Target sequence: MKPSAEQSRYIETVGRFWESVSGSRTAGRLLGWLMICEPVHQSAADLISTLDVSAGSVSTQMRVLERLDLVERVTFPGDRARYYQLQPDAWMRAMHNEQERLIAMRKVAEAGQAVLPNSRPERVLGLAETTSLLIDEWPALMERIAERAKQGRQ

Starting binder sequence: SGEEARELTQQSQDLVEDAEDIAWANVSEDKARKILDDFANEIRDKIDNFDVSDDVRDLARSNIAEARALFEKALAERNQ

The target is a MarR-type helix-turn-helix protein from Actinomycetota, and the binder is a helical minibinder of 80 residues. The site runs along target helices bearing A45, I48, A55, G56, S59, T60 and R63, and takes in strand residues R73 and Y83 and loop residues S43, S54 and D79 to R82. Nothing here is measured: every structure and outcome is a computed prediction.

Trial 1. Is it true, as a colleague thinks, that D14->L, A25->K and E42->H weaken the binder's predicted binding?

Result: Yes, predicted binding falls. In the starting binder, D14 in helix 1 forms a salt bridge with target R63, loop residue A25 makes a backbone hydrogen bond to target S43, and E42 in helix 2 hydrogen-bonds to target S54 and the G56 backbone. The variant has no reliable placement. Losing acids and adding lysine may suit this arginine-rich site poorly.

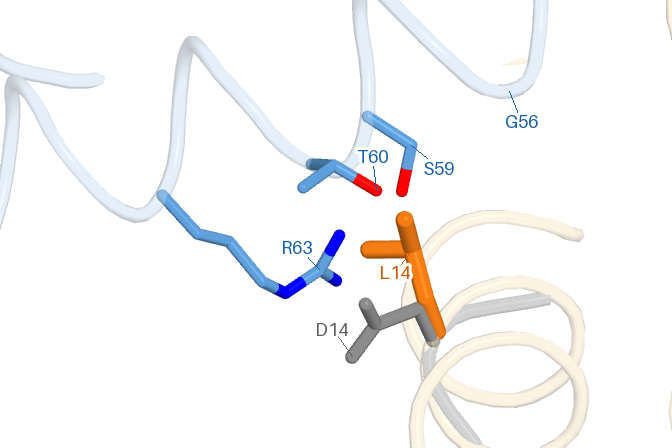
D14->L, overlaid on the earlier pose near target S59, T60 and R63, with the old side chain gray, the new one orange and target residues blue. Dashes in these pictures mark polar contacts in a single prediction; the discussion ignores those that don't recur across predictions.

Trial 2. Would D14->R, F39->H and E77->D make a stronger or a weaker candidate?

Result: Weaker, by prediction. Arginine at 14 would face the like charge of target R63. Histidine is smaller and more polar than F39, which lies against target A55, G56 and S59, while E77 in helix 3 only grazes target R80. With no dependable pose, these remain possible explanations.

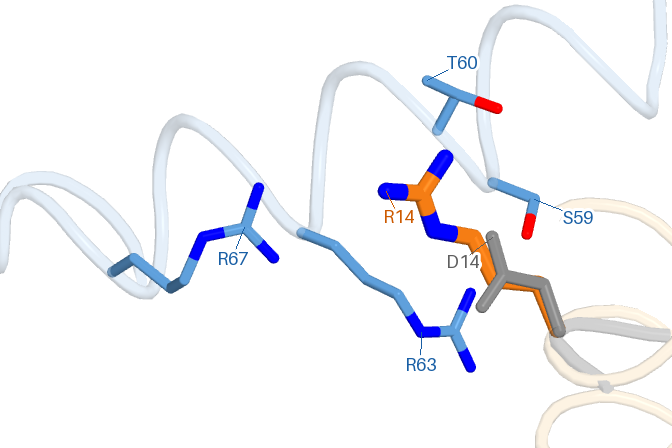
D14->R, overlaid on the earlier pose near target R63 and R67.

Trial 3. Are F39->M and R78->G expected to increase affinity?

Result: No; a decrease is expected, and the binder's position becomes uncertain. Flexible methionine may cover target A55 and G56 less well than a flat ring. Binder R78 has no steady contact, but glycine could loosen helix 3.

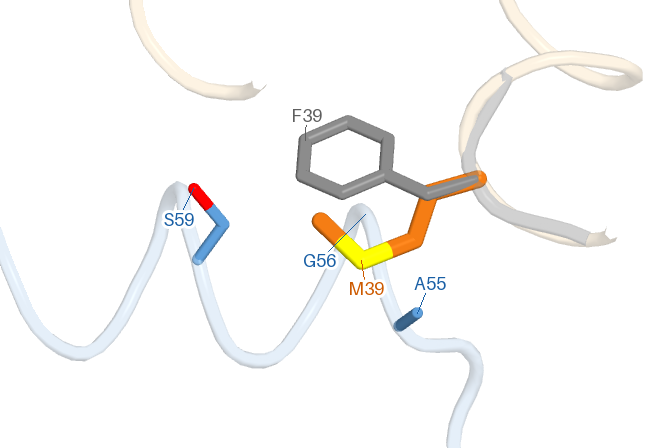
F39->M, overlaid on the earlier pose near target A55, G56 and S59.

Trial 4. If we introduce V27->F and R78->E, should we expect the binder to improve?

Result: No, expect a decline. Binder V27, in the loop after helix 1, rests on target A45, where phenylalanine may be too bulky. No trustworthy pose emerges to check this, and the charge reversal at 78 could also contribute.

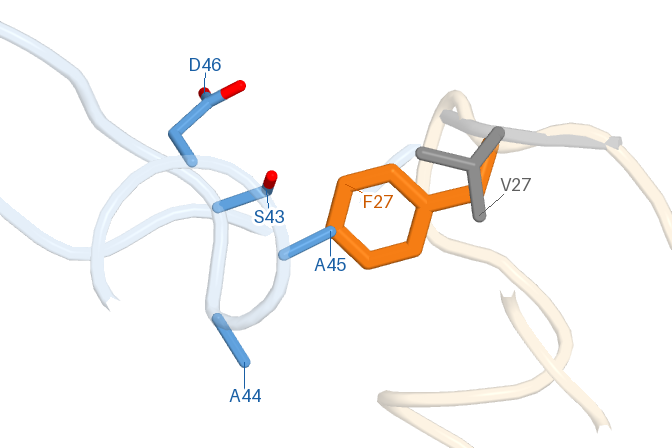
V27->F, overlaid on the earlier pose near target S43, A45 and D46.

Trial 5. Consider W24->E and F39->H. Do they raise, lower or preserve predicted binding?

Result: They lower it. Binder W24 lies against target R80, and F39 against the helix around target G56. Both rings give way to more polar groups, and the complex is no longer modelled with confidence. Any attraction between glutamate and R80 appears insufficient to compensate.

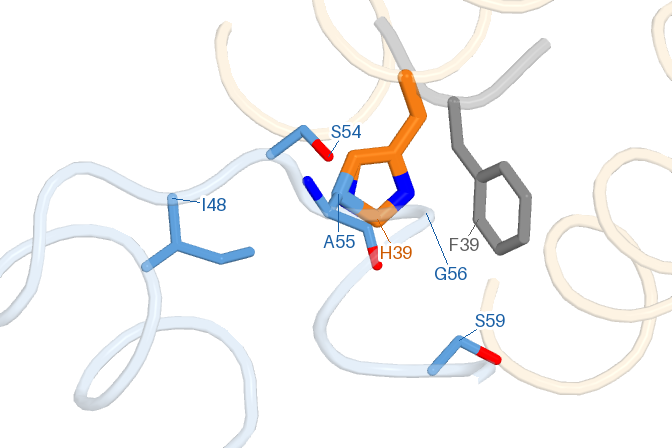
F39->H, with target I48, A55, G56 and S59.

Trial 6. What consequence do D18->A and A25->H have for binding?

Result: Predicted binding weakens, with no settled pose. Binder D18 hydrogen-bonds to target S59 and forms salt bridges with R63 and R73, none of which an alanine side chain can do. Histidine may also crowd the loop near target S43.

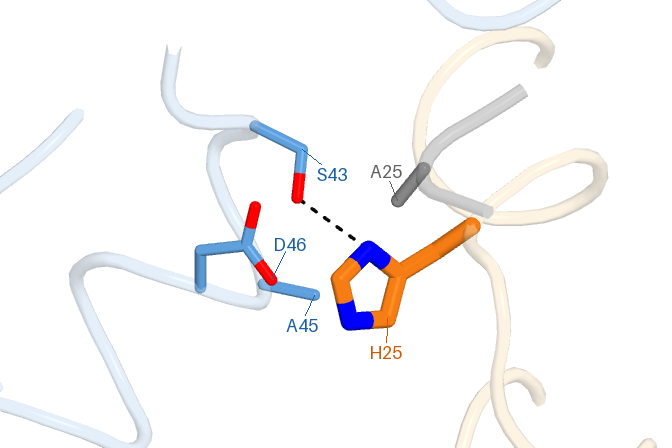
A25->H, with target S43, A45 and D46.

Trial 7. Is the colleague correct to think that W24->E and E42->N bind more poorly than the best design so far?

Result: Yes, according to the prediction. The ring against target R80 goes, and asparagine, shorter and uncharged, may not reach target S54 and G56 as E42 does. The placement is too uncertain to tell which matters.

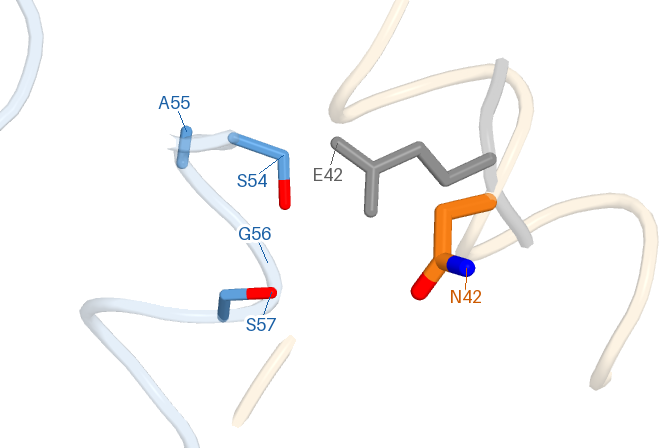
E42->N, with target S54, A55, G56 and S57.

Trial 8. Would E17->Y, W24->V and E42->Y give a stronger or a weaker candidate?

Result: Weaker, it seems from the modelling, which finds no convincing pose. Binder E17 can no longer form its salt bridge with target R63, valine offers target R80 less surface, and tyrosine replaces the carboxylate beside target S54. The starting binder remains the best design so far.

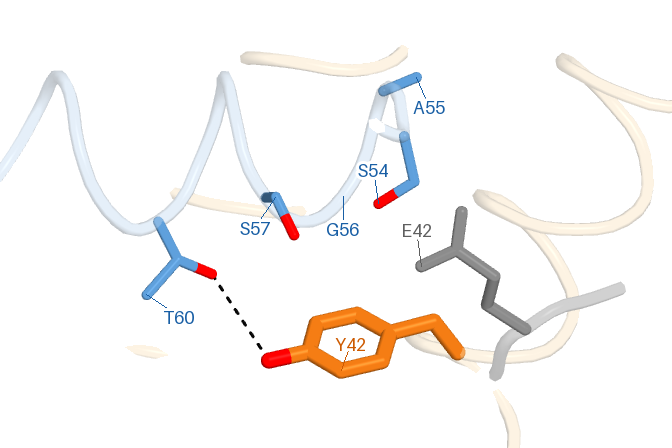
E42->Y, with target S54, G56 and T60.

Trial 9. Are D14->Y and V27->A expected to increase affinity?

Result: Yes, a large increase is expected, and both mutations are carried forward. Binder Y14 gives up the salt bridge to target R63 but packs against both R63 and T60. A27 only brushes target A45, while binder N26 now rests on target Y83. An aromatic ring suits an arginine's long, flat-ended side chain, so Y14 is a plausible source of the gain, though it is not tested alone.

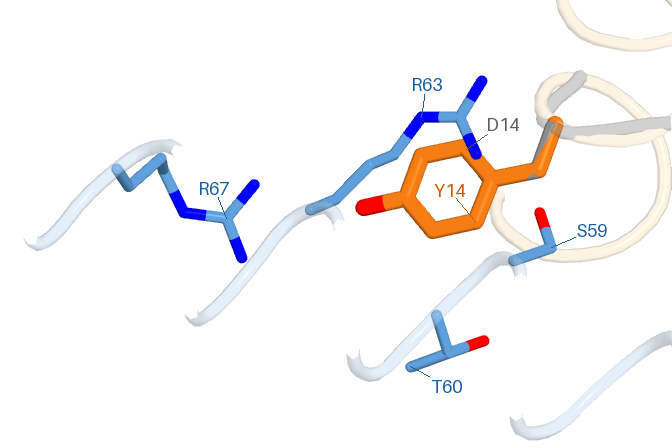
D14->Y, with target T60, R63 and R67.

Trial 10. If we introduce E17->A and E42->L, should we expect improvement?

Result: No, expect a steep decline and no reliable pose. Alanine cannot pair with target R63, and leucine's side chain cannot accept hydrogen bonds near target S54. Even with Y14 present, the binder seems to need at least one of these glutamates.

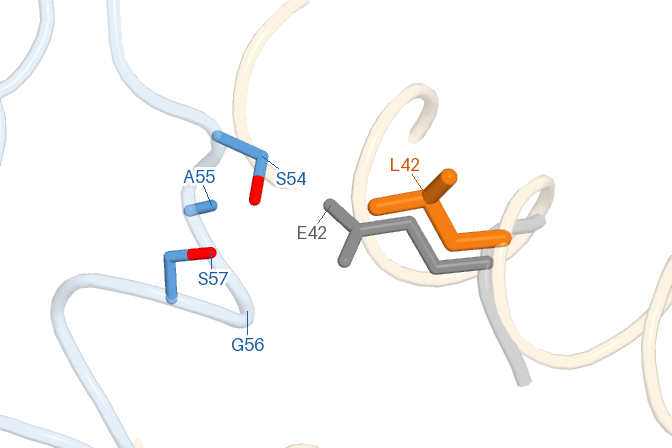
E42->L, with target S54, A55 and G56.

Trial 11. Consider A25->Q, A27->V and L36->F. Do they raise, lower or preserve predicted binding?

Result: They raise it, and this becomes the best design so far. Binder A25 no longer has a steady contact, whereas Q25 hydrogen-bonds to the target A45 backbone. The restored V27 only skims A45, as alanine does, and position 36 in helix 2 makes no lasting target contact before or after.

Binder N26 gains a hydrogen bond to target D79, while D18 loses its salt bridge to R73, and W24 loses packing and a backbone hydrogen bond with R82. The new loop bonds may outweigh these losses, but no single mutation can take the credit.

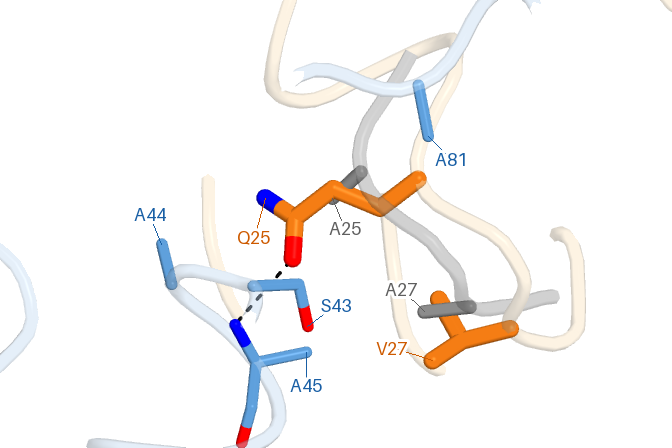
A25->Q and A27->V, with target S43, A44, A45 and A81.

Trial 12. What consequence do R6->Q, Q11->M and K31->E have for binding?

Result: Essentially none is predicted, so they are not kept. Binder Q11 in helix 1 hydrogen-bonds to target T60, whereas methionine only brushes G56 and T60, suggesting that the bond is dispensable. Positions 6 and 31 have no steady target contact either way.

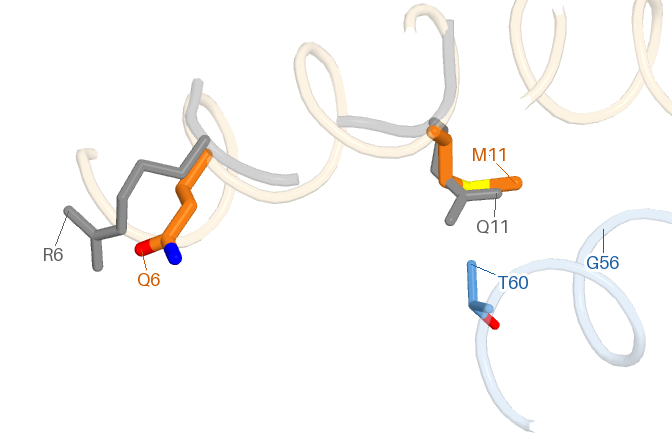
Q11->M and R6->Q, with target G56 and T60.

Trial 13. Is it true, as the colleague suspects, that G2->S, Q10->E and Q11->M bind more poorly than the best design so far?

Result: No, predicted binding is comparable, and the design stays as it is. Binder M11 packs against target G56, perhaps offsetting the lost hydrogen bond. E10 drops the faint contact of Q10 with target T60, and position 2 stays out of the interface.

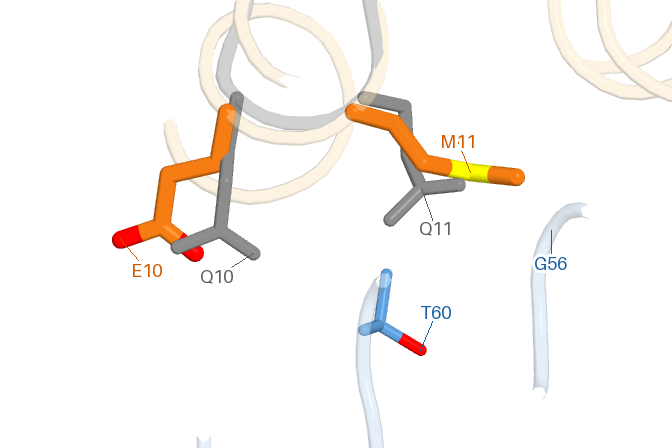
Q11->M and Q10->E, with target G56 and T60.

Trial 14. Would W24->A, Q25->D and V52->L make a stronger or a weaker candidate?

Result: Neither; it is predicted to be equivalent and is not adopted. Binder A24 still packs against target R80 and adds a backbone hydrogen bond to it. D25 keeps the bond to the target A45 backbone and adds one to S43, while loop position 52 remains without steady contact. Binder R78 now lies against target R80 despite their like charges, and Q11 loses its bond to T60. Tryptophan at 24 is therefore replaceable, at least in this combination.

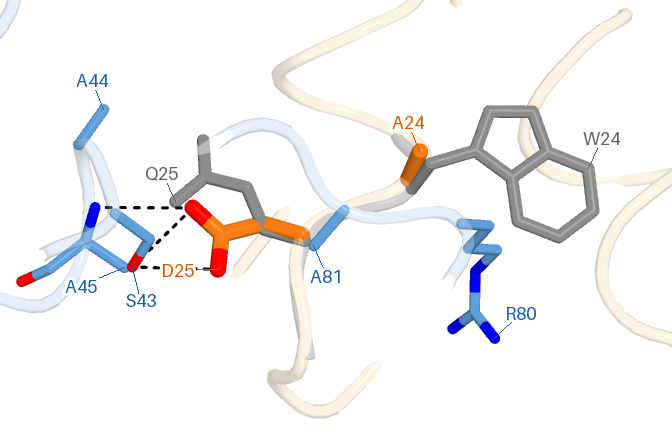
Q25->D and W24->A, with target S43, A45 and R80.

Trial 15. Are R6->Q and Q10->E expected to increase affinity?

Result: No; no real change is expected, and neither is kept. Only the slight touch of binder Q10 on target T60 disappears. The added negative charge seems to bring little when it has no partner.

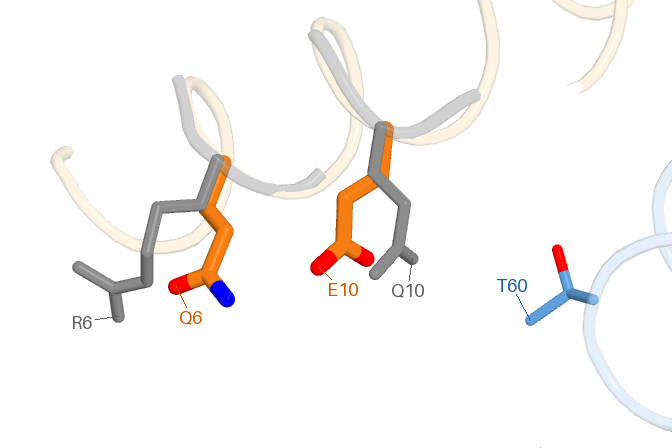
Q10->E and R6->Q, with target T60.

Trial 16. If we introduce Q11->M and L15->M, should we expect improvement?

Result: No, expect no meaningful change, so the pair is set aside. Binder M11 again trades the bond to target T60 for packing on G56, and position 15 has no steady target contact. Binder E42 loses a hydrogen bond to the target A55 backbone without apparent cost.

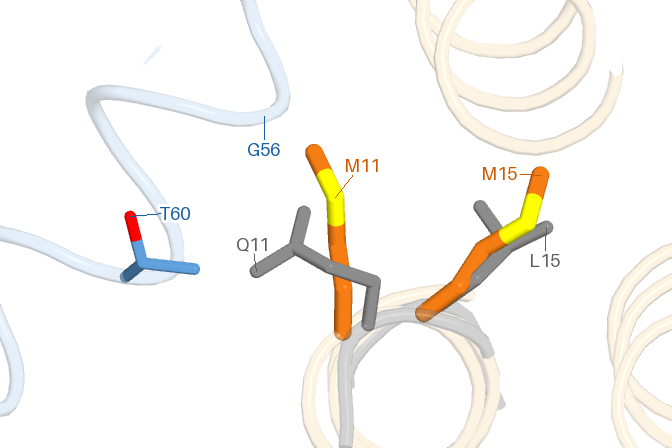
Q11->M and L15->M, with target G56 and T60.

Trial 17. Consider Q10->E and Q11->M. Do they raise, lower or preserve predicted binding?

Result: They preserve it and are not carried forward. Binder E10 loses touch with target T60, M11 settles on G56, and D18 regains its salt bridge with target R73. That bridge brings no evident gain, which suggests it is optional.

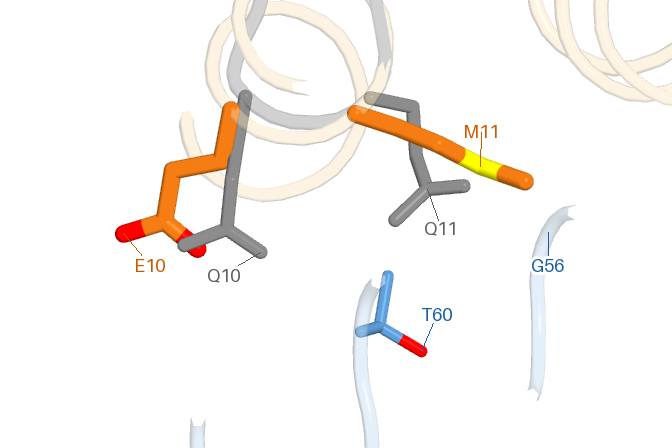
Q11->M and Q10->E, with target G56 and T60.

Trial 18. What consequence do Y14->T, N26->V and E42->Y have for binding?

Result: Predicted binding becomes much weaker, with no credible pose. Threonine lacks the ring that covers target T60 and R63. Valine lacks the amide with which N26 bonds to target D79 and Y83, and tyrosine removes the carboxylate that bonds to target S54, A55 and G56. Any of these could be responsible.

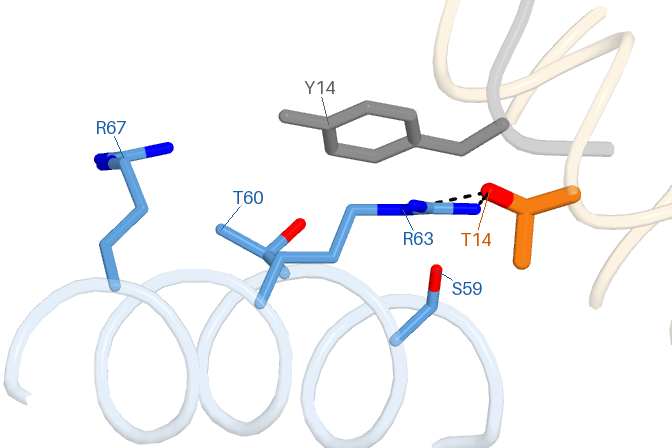
Y14->T, with target T60, R63 and R67.

The best design overall comes from trial 11. It differs from the start by D14->Y, A25->Q and L36->F, and is predicted to bind far better, with a confidently modelled interface.

Final binder sequence: SGEEARELTQQSQYLVEDAEDIAWQNVSEDKARKIFDDFANEIRDKIDNFDVSDDVRDLARSNIAEARALFEKALAERNQ

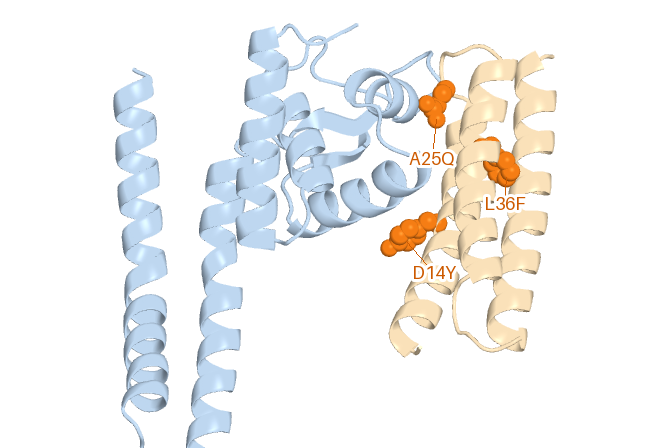
The final complex, with the target pale blue, the binder pale orange and side chains that differ from the start as orange spheres.

What does this target want? Since mutations always come in groups, the preferences at each position are inferences. In binder helix 1, the predictions favor tyrosine at 14 over target T60 and R63, with acids at 17 and 18 pairing with R63 and at 21 with R82. In the loop, they favor hydrogen-bonding side chains: glutamine or aspartate at 25 for the target A45 backbone, and asparagine at 26 for D79 and Y83.

In helix 2, they favor nonpolar I35 against target A45 and I48, the F39 ring against A55, G56 and S59, and glutamate at 42 for S54 and the adjoining backbone. Binder positions 6, 10 and 11 tolerate the changes tried, and 24 can be alanine in the right company. The predictions argue against replacing F39 or E42, removing the acids at 17 and 18, placing a positive charge opposite target R63, or adding bulk at 27.